Nanobody design against a RelE/ParE family toxin

The target is a bacterial type II toxin-antitoxin system toxin of the RelE/ParE family: MSYTIVYYSEAVQEEIRALPATLLARYFCLTDRMEEYGANLGYPHTEAFGDGLFELRLKGVEGIARVFYCTLVGKRIVMLHGFVKKSPKTPPKERRIAEARMKEIKNANSR

The starting nanobody, numbered sequentially rather than by an antibody scheme: EVQLVESGGGVVQPGGSLRLSCVASRITSTLPVMAWYRQTPGNQRDWLATILPNDTRAYADSVKGRFTVSRDNAKNTVYLQMNSLRPEDTALYYCRDLFRKYWGQGTLVTVSS

A model of the two together, with the target as the first chain:
């Protein structure tokens, strides 16, 4: 039984659409595997942070990108926040954005 | 819904050229992110090329310099120009709308002497 990729908002879908072409191709290769196998593809493709929060790791000739996502009941994987890394360290604000969106989604789905 | 139809496959000798076409229906106002893949028997589909709405293009190392992706927005068509074909390019070729996750039926390319 397959998993479903959904997006937190249209704005998140546009964030991912704006990724450089090689990184976007890798995104779809990995998300196709997520639809088959689930959210945790393991190192080096994904990282789990606990509480159902994950990070998809994208590398290519254009650089590095990250996509935060979470899991929901009903085999749903929600894409929360995508960005291109401009520096060696991920700014903490990027994770905070994803965590806030995850909290909102989980609260809406607990009702 | 988007439907994708590939064409232009055939039999060609090594060193030859083919142009593949992928016609998509006109369902959306936003230009899609389109990609080409190929598949040999017993293997997964391999990514070859992607073209973005702003015409930014990317290629797999195995085809860089030999294949060119392009589009004609008036015809809702994406092309793959394949030059300097080799026997290892023999495969079933697919186009894909990456965000809608639709595949075409594929068009067969055979490179043999």
């Amino acid at each position: 039984m397959s998993y479903t990729i959904v997006y937190y908002s249209e704005a998140v879908q546009e964030e991912i659409r704006a990724l450089p072409a090689t990184l976007l191709a890798r995104y779809f290769c990995l998300t196709d595997r997520m639809e088959e196998y689930g959210a945790n593809l393991g190192y080096p493709h994904t990282e789990a942070f606990g509480d159902g929060l994950f990070e998809l790791r994208l590398k290519g000739v254009e650089g590095i990108a990250r996509v935060f996502y979470c899991t929901l009941v009903g085999k749903r994987i929600v894409m929360l926040h995508g960005f291109v890394k401009k520096s060696p360290k991920t700014p903490p604000k990027e994770r905070r954005i994803a965590e806030a969106r995850m909290k909102e989604i989980k609260n809406a789905n607990s009702r | 819904e988007v439907q994708l139809v590939e064409s232009g496959g055939g039999v060609v000798q090594p060193g030859g050229s083919l142009r593949l076409s992928c016609v998509a229906s006109r369902i959306t106002s936003t230009l899609p992110v389109m990609a080409w893949y190929r598949q040999t028997p017993g293997n997964q589909r391999d990514w070859l090329a992607t073209i973005l709405p702003n015409d930014t293009r990317a290629y797999a190392d195995s085809v860089k310099g030999r294949f060119t992706v392009s589009r004609d927005n008036a015809k809702n068509t994406v092309y793959l120009q394949m030059n300097s074909l080799r026997p290892e390019d023999t495969a079933l070729y697919y186009c894909r709308d990456l965000f809608r996750k639709y595949w075409g039926q594929g068009t067969l390319v055979t490179v043999s002497s």

All structures and binding effects described here are computed predictions, not experimental measurements.

Binding with L98K is predicted to worsen. Leu98, in the nanobody's CDR3, rests against the target's Phe28, a natural hydrophobic pairing. The lysine mutant cannot be placed reliably on the target, so we can only infer that this sequence depends on that pairing. The starting design remains the parent sequence.

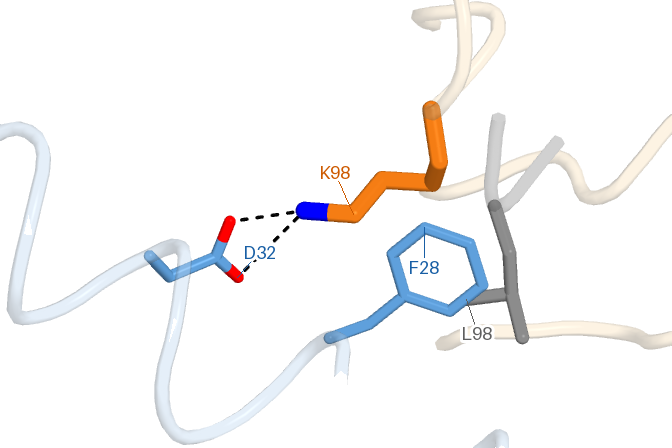
L98K near Phe28 and Asp32, with the old side chain gray, the new one orange and target residues blue. In every panel, a dashed line is a polar contact in that particular model; only those that persist from model to model count as bonds in the text.

K101G appears detrimental to predicted binding. Lys101 of CDR3 forms salt bridges with the target's Asp32 and Glu35. Glycine has no side chain to pair with these acids, and the mutant's position on the target is uncertain. The parent is unchanged.

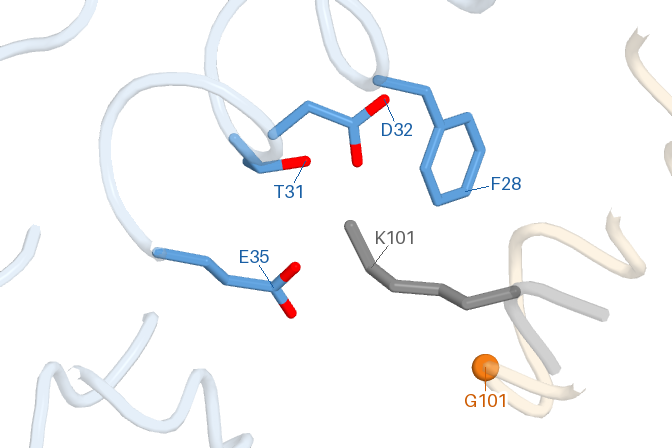
K101G with the target's Phe28, Thr31, Asp32 and Glu35.

With L98I, F99M and K101Y, modelled binding weakens. The parent's Phe99, also in CDR3, lies against the target's Gln13, Ile16, Arg17, Leu24 and Phe28. This mutant replaces that ring, reshapes the side chain at 98 and removes the charge at 101. No dependable complex emerges, and we cannot single out a cause.

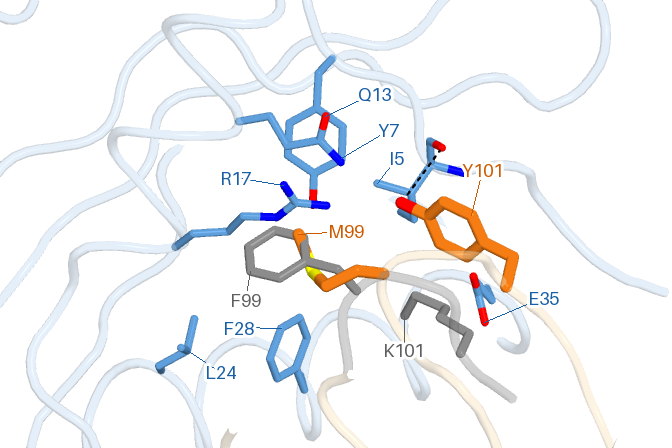
F99M and K101Y near the target's Gln13, Arg17, Leu24, Phe28 and Glu35.

The L31N change seems to hurt computed binding. Leu31, in CDR1, only grazes the target's Arg17, yet the polar replacement leaves the binding geometry in doubt. So light a contact does not explain the result.

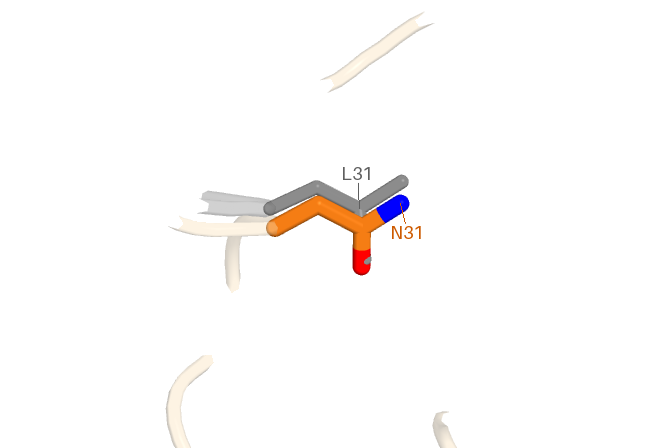
L31N, with no target residue close enough to draw.

The predicted interaction between the target and the F99L variant suffers. Leucine is still hydrophobic, but it is smaller than phenylalanine and has no flat face, and the mutant finds no convincing fit. The target surface from Gln13 to Phe28 probably selects for shape as well as hydrophobicity. We still work from the starting design.

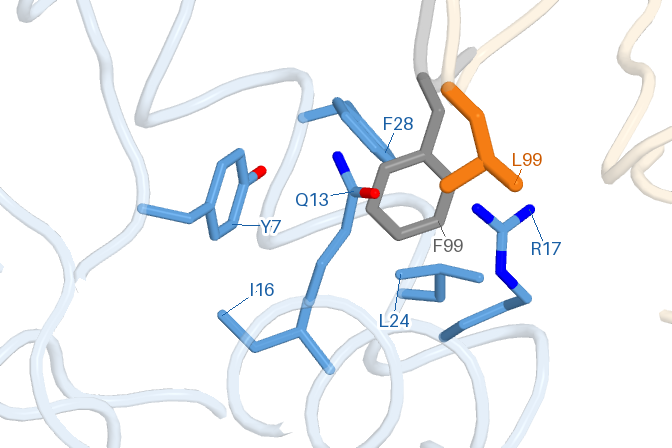
F99L laid onto the earlier design's pose, beside the target's Tyr7, Gln13, Ile16, Arg17, Leu24 and Phe28.

Binding with T56A and K101G is predicted to improve. Thr56 of CDR2 just brushes the target's Ala21, and Lys101 pairs with Asp32 and Glu35; neither replacement holds a contact. Since K101G alone was unfavorable, T56A makes the difference in this pair, though the contacts do not show how. The Lys101 salt bridges are evidently dispensable here. This mutant becomes the parent sequence.

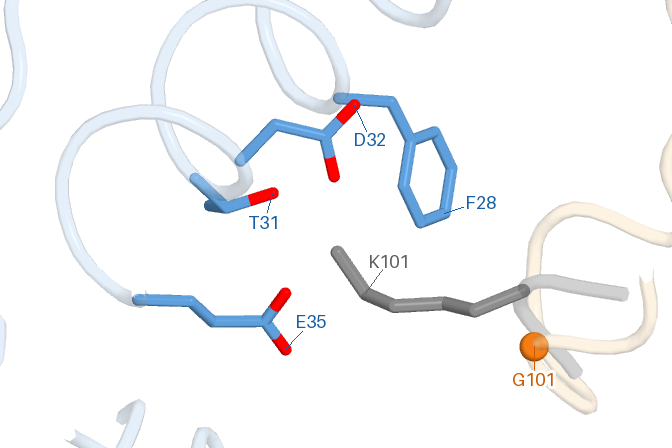
K101G beside the target's Phe28, Thr31, Asp32 and Glu35.

The pair L52I and F99W appears strongly detrimental to predicted binding. In the new parent, Leu52 of CDR2 covers the target's Ala21 and Leu24, and Phe99 also reaches Tyr7. Isoleucine branches closer to the backbone and tryptophan is bulkier, so either could disturb this packing, but the mutant's placement is too uncertain to tell.

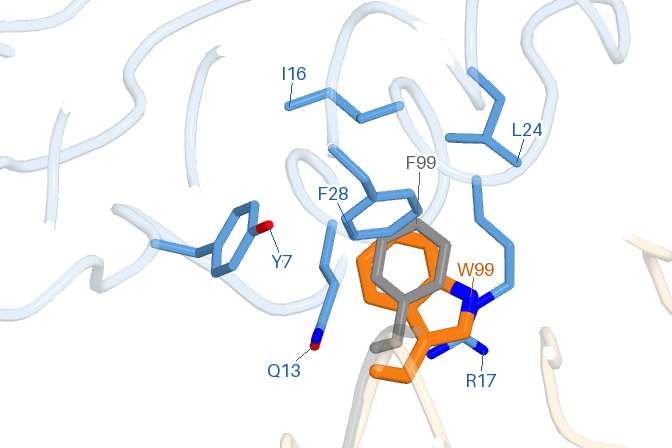
F99W among the target's Tyr7, Gln13, Ile16, Arg17, Leu24 and Phe28.

With L98K, now made alongside Ala56 and Gly101, modelled binding weakens sharply. Leu98 again starts out against the target's Phe28, and the lysine mutant again has no trustworthy orientation. These two inherited mutations are not enough to accommodate it, so the parent keeps leucine.

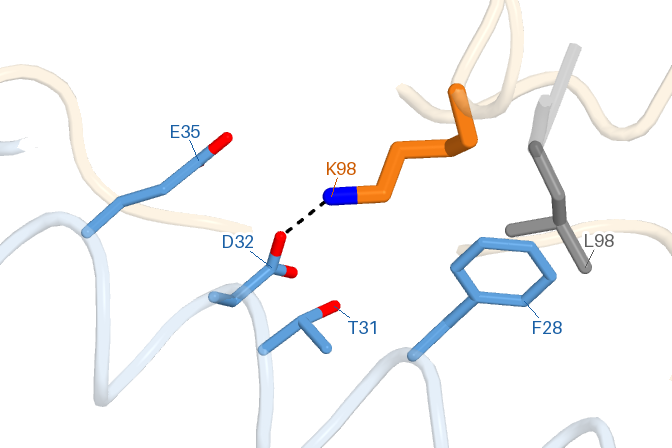
L98K with the target's Phe28, Thr31, Asp32 and Glu35.

The combination of R57K, A58L and L98H seems to hurt computed binding badly. In CDR2, position 57 loses its faint contact with the target's Ala21, while the larger Leu58 touches Ala21 and Ala25 where alanine touched Ala21 and Thr22. His98 stays on Phe28. The nanobody shifts: its Val33 moves from Leu24 to Phe28, and its framework Tyr37 hydrogen-bonds to Asp32, but Trp47 leaves Ala25 and Phe99 leaves Leu24. The lost packing may outweigh the gains, and the mutant is discarded.

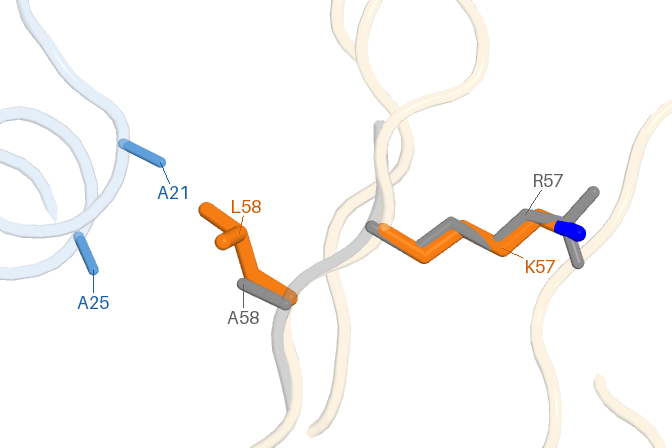
A58L and R57K near the target's Ala21 and Ala25, with the old binder laid onto the new pose.

The predicted interaction between the target and the L31N, M34I, L98K variant benefits greatly. Where Leu31 only skimmed the target's Arg17, Asn31 makes a hydrogen bond involving the backbone. Lys98 keeps the packing on Phe28 and adds a salt bridge to Asp32, which suits a hydrocarbon chain with a charged tip. Position 34, in CDR1, has no lasting target contact before or after. The nanobody again shifts, bringing Val33 from Leu24 to Phe28 and Tyr37 onto Asp32, while its Trp47 and Ala58 lose their packing.

Notice that L31N and L98K each lowered predicted binding alone, and that a similar shift did not rescue the previous mutant. The gain belongs to the combination, perhaps with Ile34 adjusting the nanobody from within. All three mutations pass into the parent sequence.

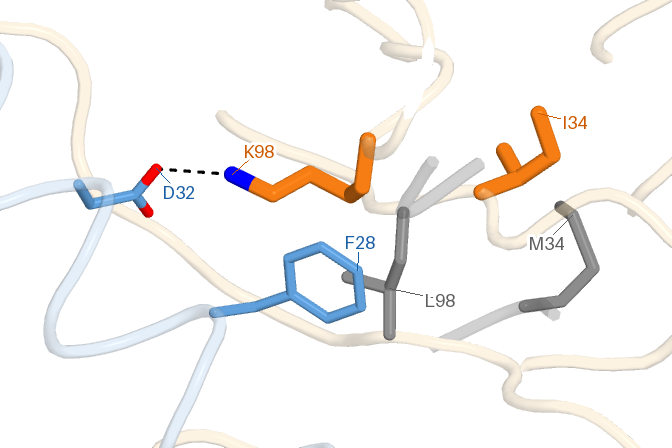
L98K and M34I, with the target's Phe28 and Asp32.

Binding with R100S is predicted to improve. Neither arginine nor serine at this CDR3 position stays in touch with the target. Elsewhere, the nanobody's Ser29 in CDR1 gains a hydrogen bond to Arg17, and its Gln44 loses one to Glu36. The effect is presumably indirect, perhaps through the way the loops settle. Ser100 is carried forward.

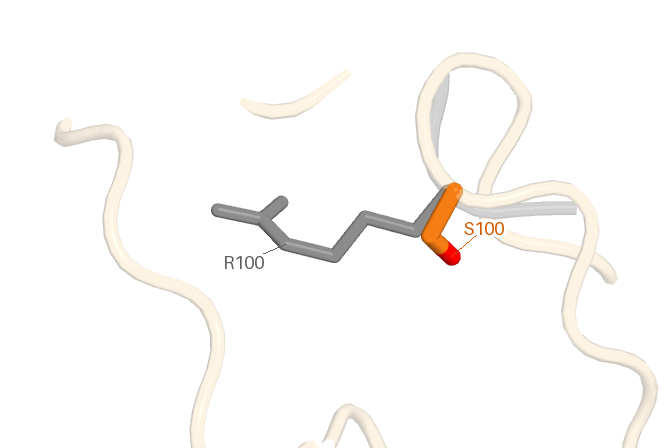
R100S, with no target residue near enough to show.

L52V appears highly detrimental to predicted binding. In the current parent, Leu52 lies across the target's Leu24 and Ala25. Valine touches Ala21 and Leu24 but no longer Ala25. Alanines leave a shallow surface on a helix, and the shorter valine probably covers it less well. Leu52 stays.

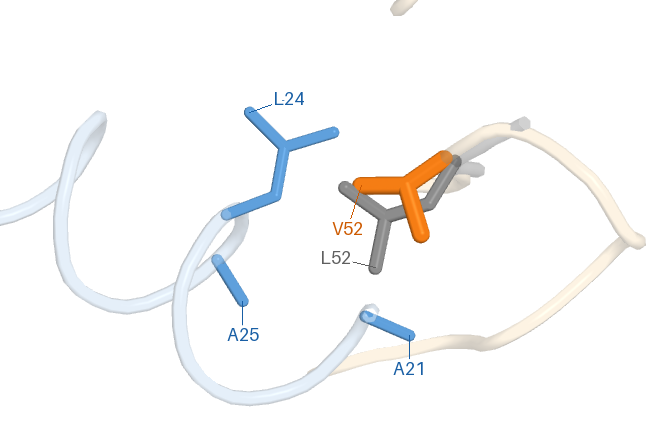
L52V beside the target's Ala21, Leu24 and Ala25.

With F99W alone, modelled binding weakens greatly. Tryptophan keeps the contacts of Phe99 with the target's Tyr7, Gln13, Ile16, Arg17 and Phe28, and adds Leu24. The nanobody's Gln44 now touches Glu36, but its Asn31 loses the bond to Arg17. The larger ring may crowd that arginine: touching more residues need not mean fitting better.

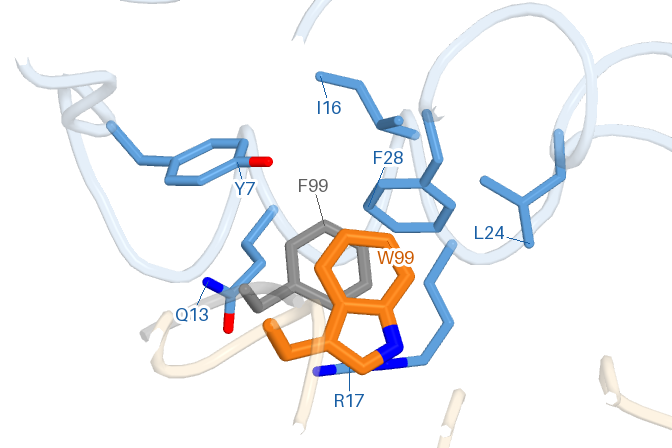
F99W with the target's Tyr7, Gln13, Ile16, Arg17, Leu24 and Phe28.

Together, S29G, L52T and K98R seem to hurt computed binding severely. Arg98 keeps lysine's contacts and adds hydrogen bonds to the target's Thr31 and the Phe28 backbone. However, the nanobody's Gly29 and Asn31 make no hydrogen bonds to Arg17, Thr52 misses Ala25, and Pro53 comes off Leu24. New contacts from its Thr30 to Arg17 and Gln44 to Glu36 apparently cannot compensate, though no one mutation can be blamed.

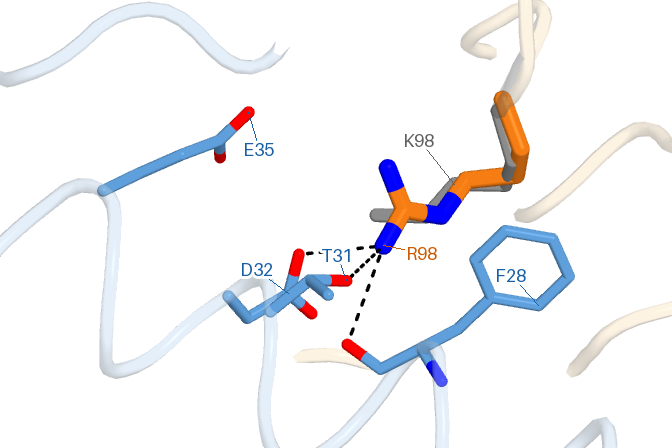
K98R with the target's Phe28, Thr31, Asp32 and Glu35.

The predicted interaction between the target and the V33I, L52V, K98R variant suffers heavily. Ile33 adds the target's Leu24 to valine's contact with Phe28, and Arg98 reproduces lysine's packing and salt bridge. Val52 loses Ala25, and the neighboring Pro53 loses Leu24. L52V was already costly alone, so it could account for the result, leaving the other mutations unjudged.

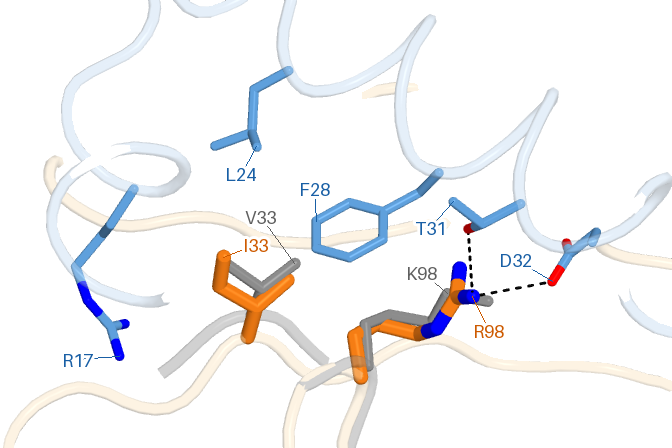
K98R and V33I near the target's Arg17, Leu24, Phe28, Thr31 and Asp32.

Binding with V33S, L52M and A58L is predicted to worsen considerably. Met52 retains the target's Leu24 and Ala25 and extends to Phe28, Leu58 firms up a marginal contact with Ala25, and the nanobody's Gln44 meets Glu36. Ser33 still touches Phe28 but offers it less nonpolar surface. Meanwhile Ser29 and Asn31 both lose their bonds to Arg17, a plausible cost that the extra packing does not repay.

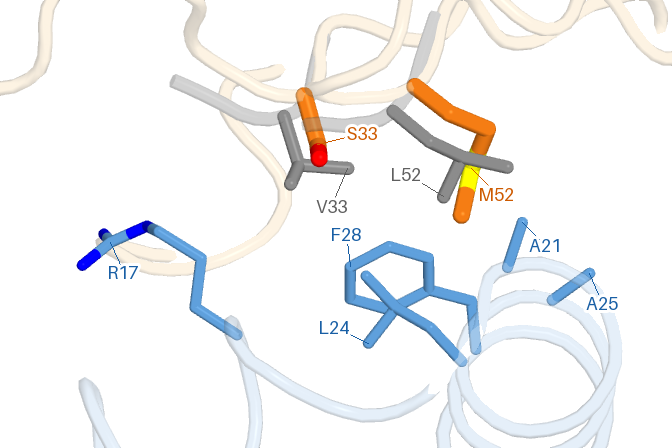
L52M and V33S near the target's Arg17, Ala21, Leu24, Ala25 and Phe28.

V33D with P53W appears very detrimental to predicted binding. Asp33 forms a salt bridge with the target's Arg17 while remaining against Phe28. Trp53 trades proline's contact with Leu24 for packing on Arg17 and a hydrogen bond to its backbone. Ser29 loses its own bond to Arg17, and Leu52 exchanges Ala25 for Ala21 and Phe28. Burying a carboxylate beside a phenyl ring may be expensive, as may removing a loop-stiffening proline.

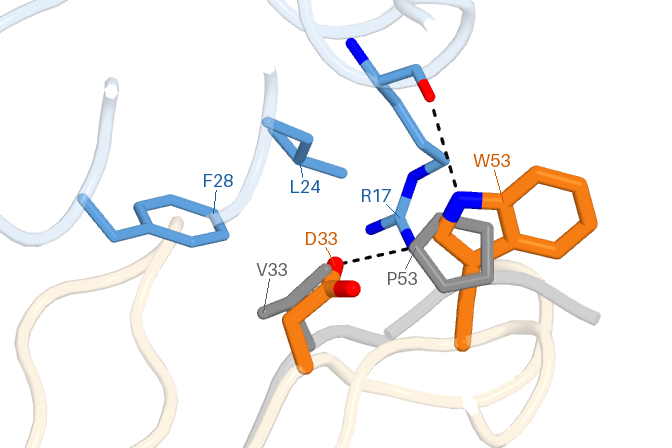
V33D and P53W with the target's Arg17, Leu24 and Phe28.

With K98W and F99Y, modelled binding weakens drastically. Tryptophan cannot reproduce the salt bridge from Lys98 to the target's Asp32, and tyrosine adds a hydroxyl to the closely surrounded ring at 99. Either could be responsible, but no reliable structure of this complex is available to decide. The parent stands.

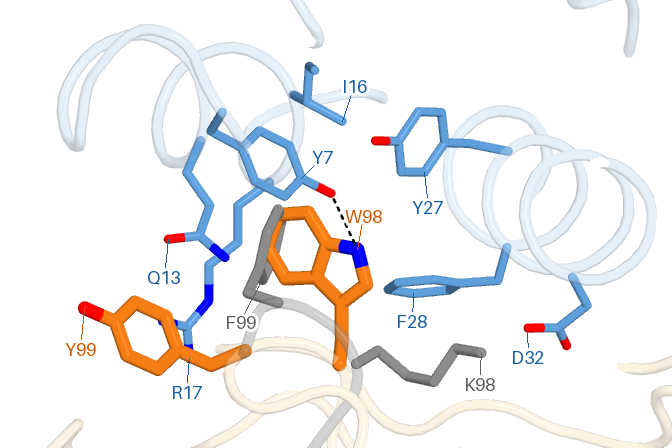
K98W and F99Y near the target's Tyr7, Gln13, Ile16, Arg17, Tyr27, Phe28 and Asp32.

The best design carries L31N, M34I, T56A, L98K, R100S and K101G. It is predicted to bind far better than the starting nanobody, through a confidently modelled interface.

Its sequence is: EVQLVESGGGVVQPGGSLRLSCVASRITSTNPVIAWYRQTPGNQRDWLATILPNDARAYADSVKGRFTVSRDNAKNTVYLQMNSLRPEDTALYYCRDKFSGYWGQGTLVTVSS

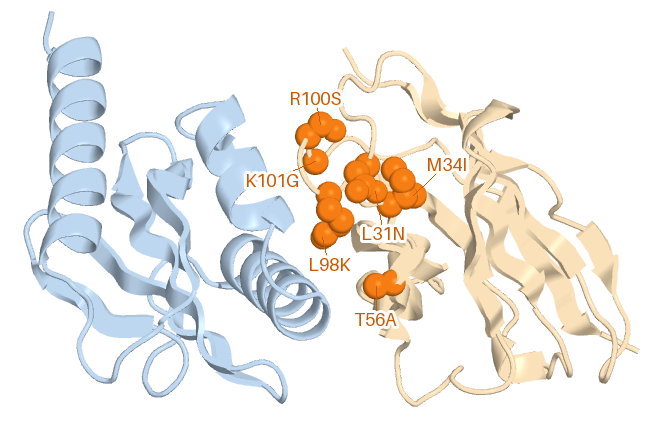
The whole final complex, with the target pale blue, the nanobody pale orange and side chains that differ from the start as orange spheres.

For this target, the predictions favor nonpolar packing on a largely helical face, flanked by polar contacts. The nanobody needs a phenylalanine at 99 against the target's Tyr7, Gln13, Ile16, Arg17 and Phe28, and a leucine at 52 across Leu24 and Ala25. Pro53 and Val33 add compact nonpolar cover for Leu24 and Phe28, respectively.

On one flank, small polar residues, Ser29 and Asn31, hydrogen-bond to the target's Arg17. On the other, Lys98 spans Phe28 and Asp32, Arg96 pairs with Asp32 and Glu35, and Tyr37 hydrogen-bonds to Asp32, although those last two nanobody residues were never varied. Asn31 and Lys98 are favored as a set with Ile34, while small residues at 56, 100 and 101 serve without steady target contact.

The predictions argue against shrinking or enlarging the ring at 99, shortening Leu52, and accepting new contacts at the expense of the CDR1 hydrogen bonds to Arg17.